The target is the flagellar biosynthesis regulator FlaF from Hyphomicrobiales.

Target sequence: MIQVSYAEIESDSLVGSREREHQLLDQSIAMMDKALAEGPQSLAAVEAMHFTVRIWTHLLQDLAGTDNELPDDLRASLISIGIWILKEAESVRQGEGGSVEQIRDITMILRDGLQ

Starting nanobody, numbered sequentially along the chain: EVQLVESGGGLVQPGRSLTLSCAASGFTLSKLTMGWYRQAPGKQRELVAAILFSMIYYADSVKGRFTISRDNAKNSIYLQMNSLRPEDTALYYCAAISAPASRFYWGQGTQVTVSS

Predicted complex (target, then binder):
């Protein structure tokens, strides 16, 4: 399986959005790395989860848009993952067994795959 | 019930290759995030490689040497490890996440030891 290339994702409406999404995901990963170093009850964890929720709320709105040009299977997969991330981040916030590490790992996969 | 079974580990000399396999049962791989983690003694567990749909991830330490692949017909993923180094020595785990169930599933691990 070859990695999804920039050319395969590069359609009229998506040029440049991959760069922006990569940047936001990269920042989310950096914040989650700091949260993992400081602990799940730390201010860093609060900030990481808040930022993660903000970016995924926005990304899910874009994915749900009627003009989204991504292939249907990829779009559905990203929506499902985004919903999982929001649910997992809320579990972390409430101390209900969520894992910053797992959110960070999934985010790393998405960052590299959306390039 | 979901099960992940790893195989293919062993003792090899530096510079050689190994292929790890992970066979899954109890669910269909094509809609899951699947990956390989490793943990060396005294170190934190790290994500080595993963497949999510058509997207592939590699840790920087293994890029160019390791290749992950998926065979949906065999419900399996593989990790081809070339140019092995002593620092690749670790217990390698197969992992899967089911997004609807919010569950991480882990295999038992297969040991890879790279030594003269």
């Amino acid at each position: 399986m070859i990695q999804v290339s920039y050319a395969e994702i590069e359609s009229d409406s998506l040029v440049g959005s991959r760069e922006r999404e990569h940047q936001l995901l990269d920042q989310s990963i950096a914040m989650m790395d700091k949260a993992l170093a400081e602990g799940p009850q730390s201010l860093a964890a609060v900030e990481a989860m808040h930022f993660t929720v903000r970016i995924w709320t926005h990304l899910l709105q874009d994915l749900a848009g009627t003009d989204n040009e991504l292939p249907d299977d990829l779009r559905a997969s990203l929506i499902s993952i985004g919903i999982w991330i929001l649910k997992e981040a809320e579990s972390v916030r409430q101390g209900e067994g969520g894992s910053v590490e797992q959110i960070r790992d999934i985010t790393m996969i998405l960052r590299d795959g959306l390039q | 019930e979901v099960q992940l079974v790893e195989s293919g580990g062993g003792l090899v000399q530096p510079g050689r290759s190994l292929t790890l396999s992970c066979a899954a049962s109890g669910f269909t791989l094509s809609k899951l995030t699947m990956g390989w983690y490793r943990q060396a003694p005294g170190k934190q567990r790290e994500l080595v490689a993963a497949i999510l749909f058509s997207m592939i991830y590699y840790a920087d330490s293994v890029k160019g040497r390791f290749t992950i692949s998926r065979d949906n017909a065999k419900n399996s993923i593989y990790l081809q490890m070339n140019s092995l180094r002593p620092e690749d020595t670790a217990l390698y785990y197969c992992a899967a996440i089911s997004a609807p169930a919010s569950r991480f599933y882990w295999g038992q691990g297969t040991q890879v030891t790279v030594s003269s």

All structures and binding outcomes described here are computed, and none is measured.

Trial 1 makes Pro100→Tyr in the binder's CDR3, and the variant ranks about level with the starting design. Neither residue has a steady contact with the target, so the added ring appears to find no partner. Proline is retained.

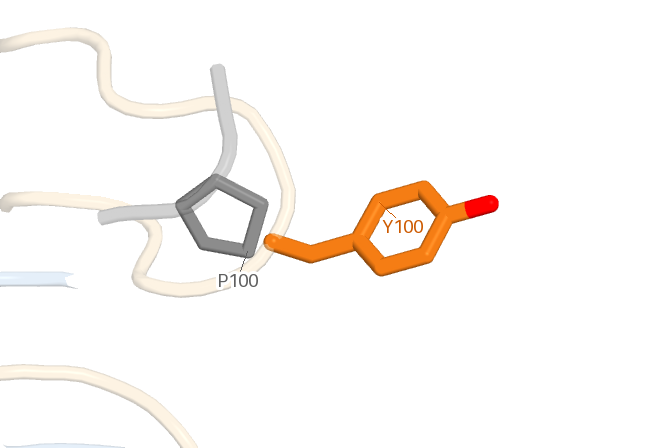
Pro100→Tyr with the old binder laid onto the new pose, the old side chain gray and the new one orange; target residues, blue in close-ups, are too distant to be drawn here. In every panel, a dashed line is a polar contact in that particular model; only those that persist from model to model count as bonds in the text.

In trial 2, Phe53→Arg in CDR2 is predicted to impair binding. Phenylalanine lies against target Asp73 and Leu74. Arginine forms a salt bridge with Asp73 but gives up Leu74, which binder Met55 now touches. The charge pair seemingly does not make up for the ring's packing.

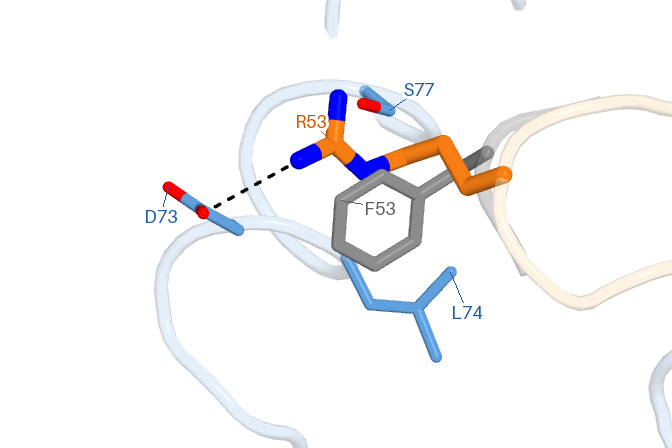
Phe53→Arg beside target Asp73, Leu74 and Ser77.

Trial 3 combines Tyr57→Arg in CDR2 with Phe104→Thr in CDR3 and ranks far lower. In the starting design, Tyr57 covers target Met108, Ile109 and Asp112, while Phe104 meets target Gln102. Without these two rings the binder cannot be placed reliably, and the loss cannot be divided between the mutations.

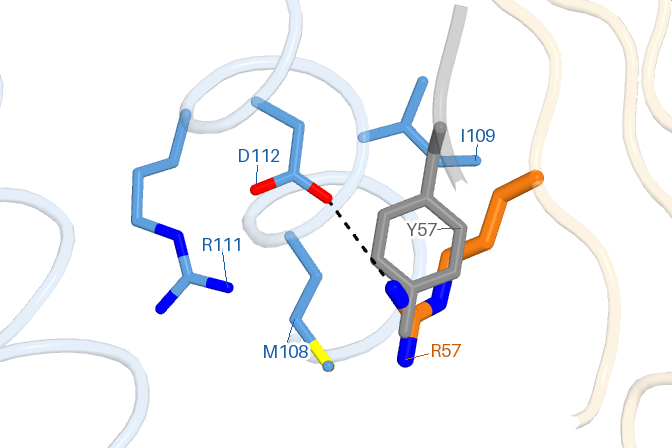
Tyr57→Arg with target Met108, Ile109, Arg111 and Asp112.

Ala50→Leu in CDR2 and Pro100→Tyr, paired in trial 4, are computed to be unfavorable. The methyl group of Ala50 touches target Ile109, and the variant's pose is uncertain. Because Pro100→Tyr alone changes little, leucine is the likelier cause, perhaps by crowding a close-fitting spot.

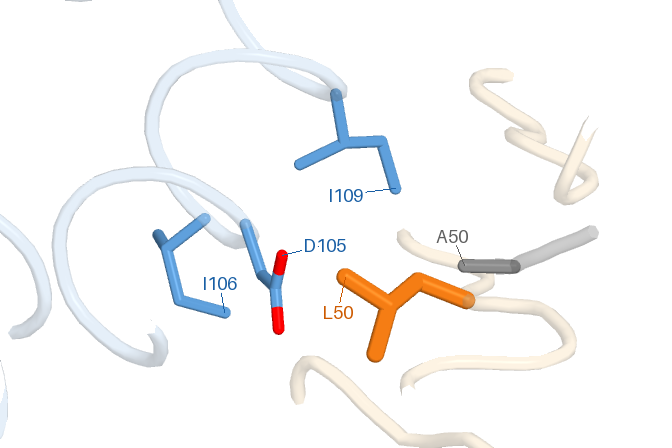
Ala50→Leu near target Asp105, Ile106 and Ile109.

Trial 5 introduces Met55→Gln in CDR2, which is predicted to impair binding severely. Methionine rests on a nonpolar helical patch formed by target Leu110, Gly113 and Leu114. Glutamine has a similar length, but its amide is probably costly to bury there. No dependable pose emerges to confirm this.

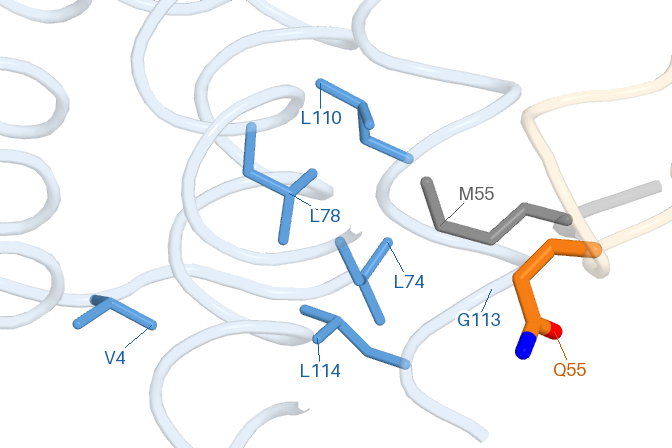
Met55→Gln among target residues including Leu110, Gly113 and Leu114.

With Met55→Val, trial 6 ranks lower than the starting design. The binder's position on the target is again unresolved. Valine is hydrophobic but short and branched, so it may lack the reach to fill the space over target Gly113.

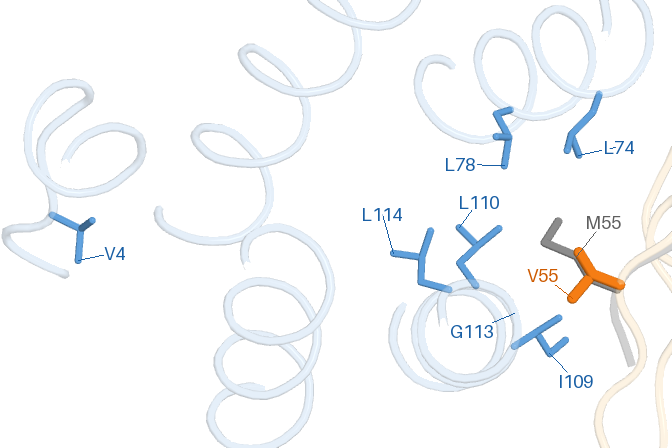
Met55→Val with nearby target residues including Leu74, Leu110, Gly113 and Leu114.

Met55→Tyr, in trial 7, is computed to be unfavorable. Tyrosine touches target Leu74 and Gly113 but loses Leu110 and Leu114. Elsewhere, binder Ser102 gains target Trp84, and binder Phe104 takes over from Thr33 against target Ile106. Together, the mutations at position 55 suggest that the patch suits a long, flexible, nonpolar side chain.

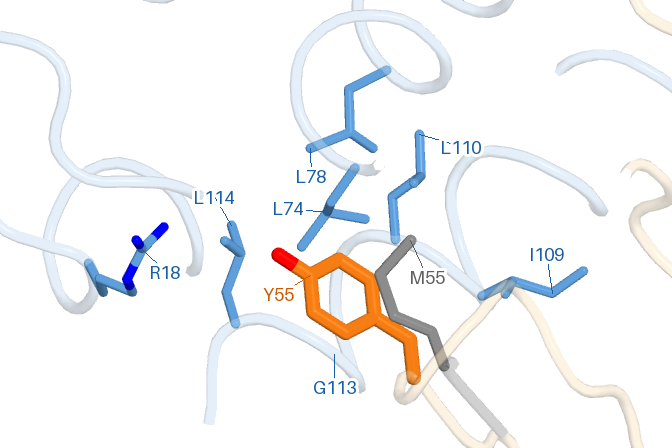
Met55→Tyr and its target neighbors, including Leu74, Leu110, Gly113 and Leu114.

Trial 8 tests Phe104→Ile, and the variant ranks lower. Both side chains lie against target Gln102, so the contacts do not explain the difference.

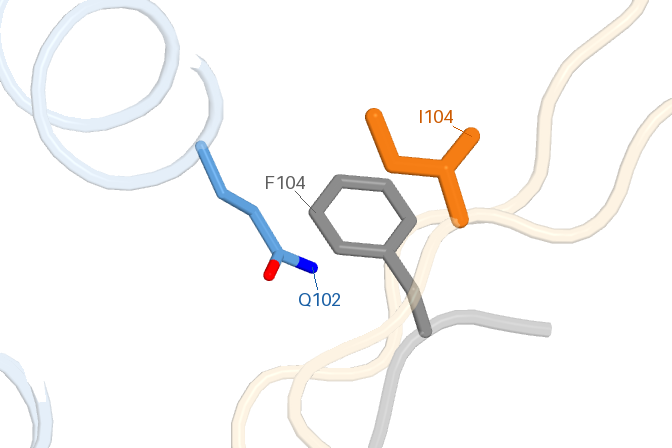
Phe104→Ile next to target Gln102.

In trial 9, Phe53→Tyr and Phe104→Ala together leave predicted binding about unchanged. Tyr53 has no lasting contact where phenylalanine meets target Asp73 and Leu74, and Ala104 only grazes target Gln102. The binder also shifts on the target, and the contacts do not reveal why these losses are tolerated. The starting design remains the best design so far.

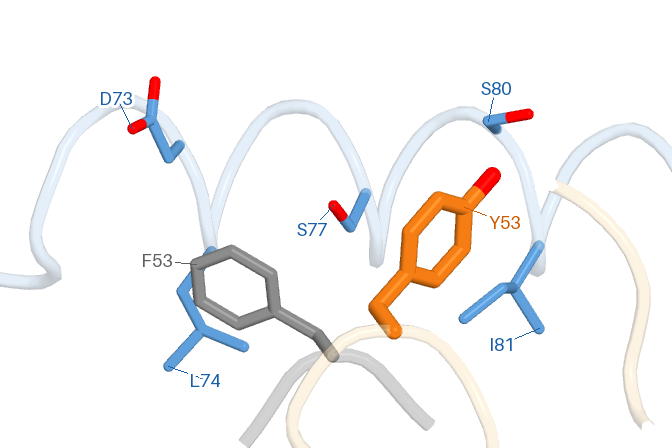
Phe53→Tyr with target Asp73, Leu74, Ser77, Ser80 and Ile81.

Trial 10 pairs Leu52→Phe in CDR2 with Ser98→Asp in CDR3 and is predicted to improve binding. Leucine touches target Ile81 and Ile109, whereas phenylalanine spreads across Leu74, Ser77, Leu78, Ile81 and Leu110, bridging two helical stretches. Position 98 has no steady contact before or after. A larger ring filling this mostly hydrophobic groove is the plausible explanation, although neither mutation is tested alone.

The surroundings adjust as well. Binder Phe53 gains target Ser77, binder Pro100 gains target Ser80, binder Met55 trades target Leu110 for Leu74, and binder Thr33 loses target Ile106. Both mutations are carried forward in the best design so far.

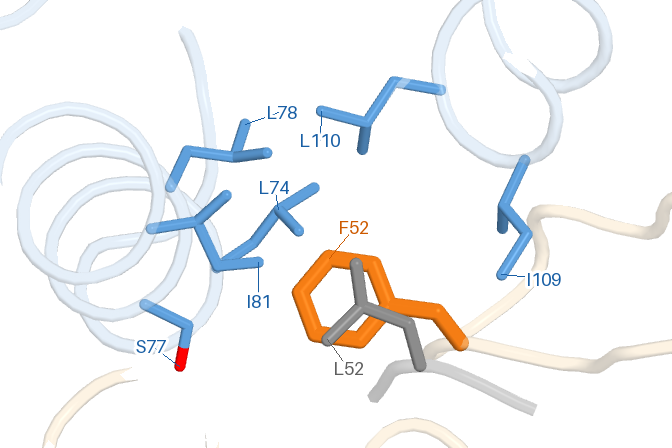
Leu52→Phe amid target Leu74, Ser77, Leu78, Ile81, Ile109 and Leu110.

On this new background, Tyr57→Arg in trial 11 is computed to be strongly unfavorable. Tyrosine lies on target Met108 and Ile109, and the arginine variant has no well-defined pose. Although target Asp112 is close, a possible charge pair appears to be a poor substitute for a ring on that nonpolar surface.

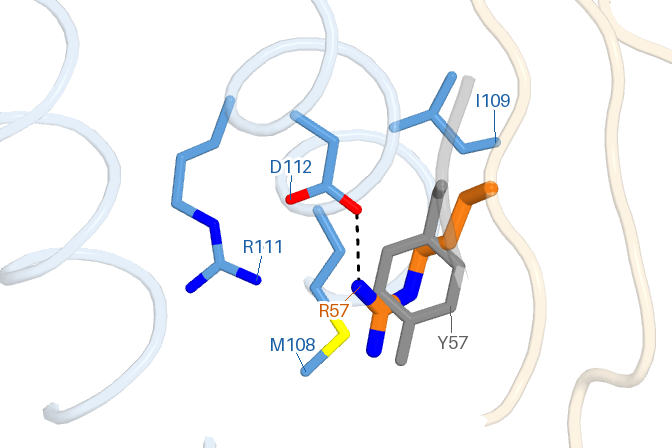
Tyr57→Arg facing target Met108, Ile109, Arg111 and Asp112.

Trial 12, with Phe53→Leu and Phe104→Thr, ranks far lower than the best design so far. Leu53 keeps target Leu74 but loses Asp73 and Ser77, while Thr104 stays on target Gln102 and adds a hydrogen bond to it. Binder Phe52 loses target Leu74 and Leu78, and binder Met55 moves from target Leu74 back to Leu110. Looser CDR2 packing may outweigh the new bond, though either mutation could contribute.

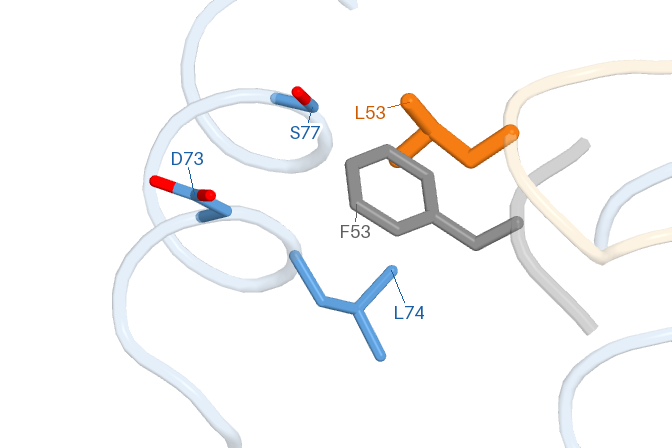
Phe53→Leu beside target Asp73, Leu74 and Ser77.

Tyr58→Phe in CDR2 and Ala99→Lys in CDR3, combined in trial 13, are predicted to impair binding greatly. Position 58 has no persistent target contact in either form. Ala99 touches target Ile81, but lysine settles on no partner. Binder Met55 also loses target Leu74, and binder Pro100 loses target Ser80. A long, charged side chain may fit poorly in alanine's place, although an indirect effect from position 58 is not excluded.

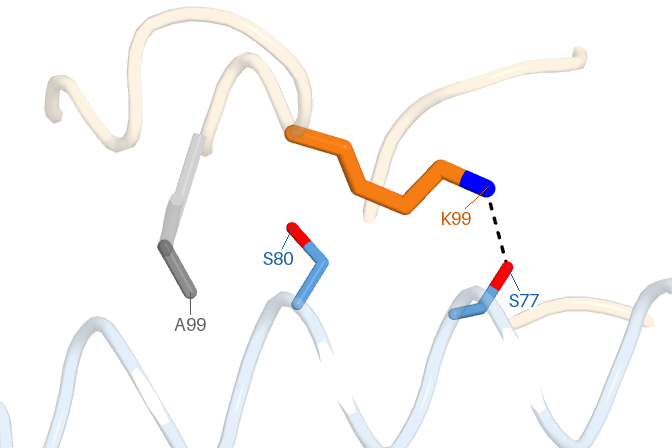
Ala99→Lys near target Ser77 and Ser80, with the old binder laid onto the new pose.

Trial 14 makes Tyr57→Ser and Phe104→His, a pair computed to be unfavorable. Serine keeps target Ile109 and forms a hydrogen bond with Asp112, but no longer reaches Met108. Histidine both touches and hydrogen bonds to target Gln102, and binder Met55 regains target Leu110. The added polar bonds apparently fail to replace the packing of the original side chains.

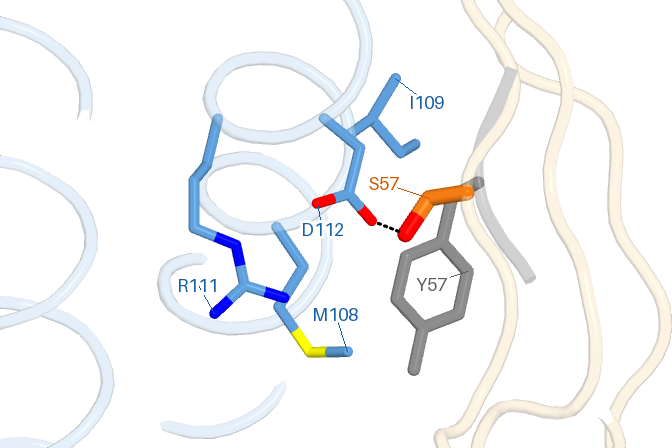
Tyr57→Ser with target Met108, Ile109, Arg111 and Asp112.

In trial 15, the Tyr57→Ile variant ranks far lower. Tyrosine's contacts with target Met108 and Ile109 give way to an unreliable pose. Hydrophobicity alone thus seems insufficient here, and the breadth of a flat ring may matter.

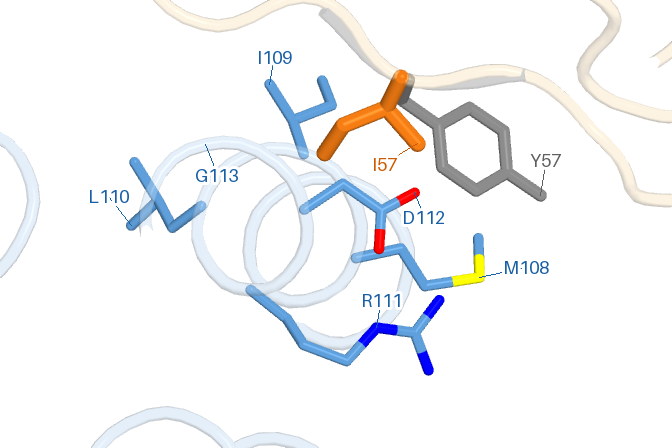
Tyr57→Ile near target Met108 through Gly113, with the variant laid onto the earlier design's pose.

Tyr57→Lys, in trial 16, is predicted to impair binding sharply. The complex is too uncertain for new contacts to be assigned. As with arginine, a flexible, positively charged chain probably covers target Met108 and Ile109 poorly.

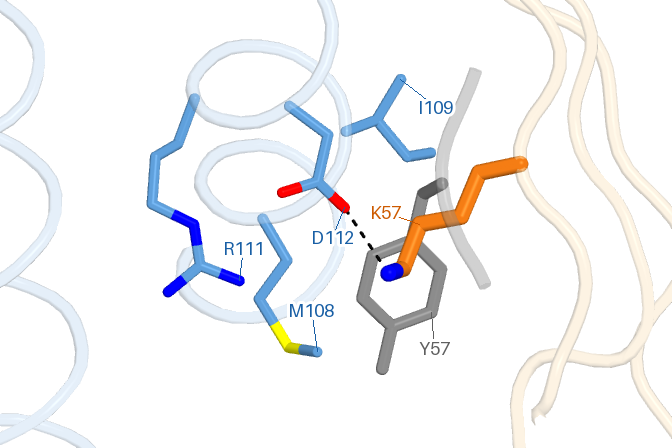
Tyr57→Lys alongside target Met108, Ile109, Arg111 and Asp112.

Trial 17 tests Tyr57→Ala, which is computed to be highly unfavorable. No trustworthy binding pose remains. Alanine adds neither charge nor bulk, which suggests that the losses at this position stem largely from removing tyrosine's own packing on target Met108 and Ile109.

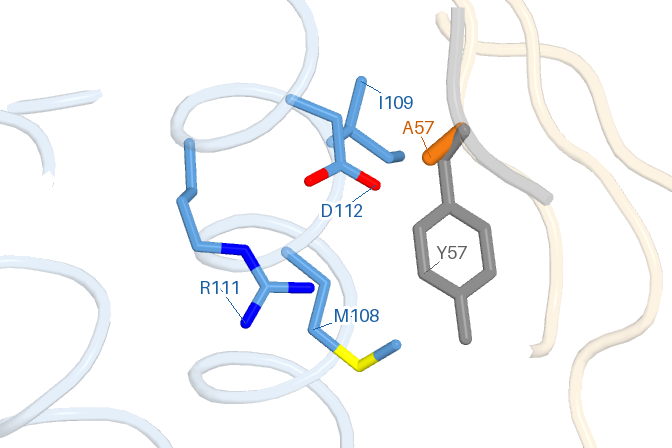
Tyr57→Ala opposite target Met108, Ile109, Arg111 and Asp112.

In trial 18, Thr33→Met in CDR1 ranks higher than the best design so far. Threonine only brushes target Ile109, whereas methionine lies against Ile106, Ile109 and Leu110. The longer, nonpolar side chain likely fills a gap over this hydrophobic helix face. The mutation is carried forward.

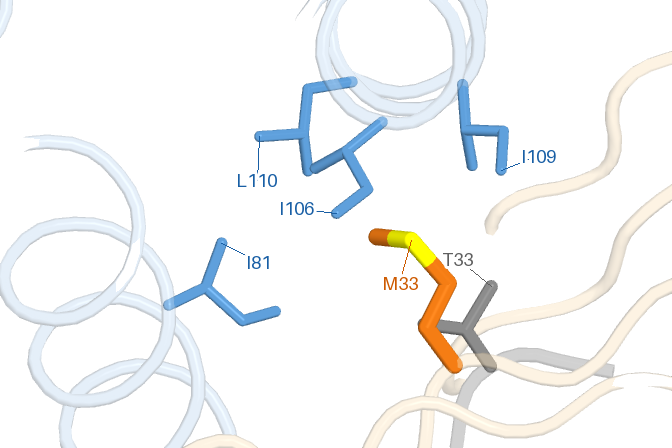
Thr33→Met with target Ile81, Ile106, Ile109 and Leu110.

Trial 19 makes Ile97→Phe in CDR3 and is predicted to improve binding. In the best design so far, isoleucine contacts only target Ile106. Phenylalanine keeps that contact and also reaches target Trp84, which Ile97 touches in the starting design. Packing between the two aromatic side chains plausibly accounts for the gain, and the mutation is kept.

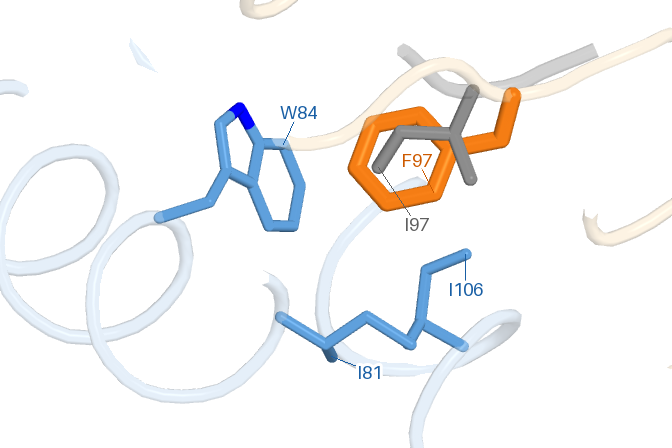
Ile97→Phe beside target Ile81, Trp84 and Ile106.

The best design overall carries Thr33→Met, Leu52→Phe, Ile97→Phe and Ser98→Asp. It ranks far higher than the starting design, and its interface is predicted with confidence.

Final sequence: EVQLVESGGGLVQPGRSLTLSCAASGFTLSKLMMGWYRQAPGKQRELVAAIFFSMIYYADSVKGRFTISRDNAKNSIYLQMNSLRPEDTALYYCAAFDAPASRFYWGQGTQVTVSS

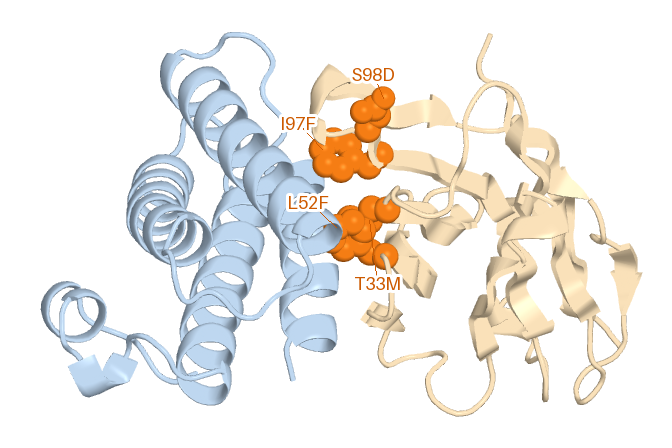
The whole final complex, with the target pale blue, the binder pale orange and the side chains that differ from the start as orange spheres.

Against FlaF, the predictions favor a binder that lays large nonpolar side chains across two helical stretches of the target, one bearing Leu74, Leu78, Ile81 and Trp84, the other Ile106, Met108, Ile109 and Leu110. In the binder, this means methionine at 33, phenylalanine at 97 and probably phenylalanine at 52, whose effect is not separated from that of Asp98. Tyrosine at 57 and flexible methionine at 55 are preferred over every replacement tried.

An aromatic ring at binder position 53 and phenylalanine at 104 are also favored, though less clearly, since Tyr53 with Ala104 is tolerated in a shifted pose. Paired mutations suggest that positions 50 and 99 should stay small. Framework Tyr37, which hydrogen bonds to target Asp105, and framework Leu47 support the interface but are not varied. The predictions argue against positive charges at 53, 57 and probably 99, against a polar, short or rigid side chain at 55, and against giving up aromatic packing for a hydrogen bond or salt bridge.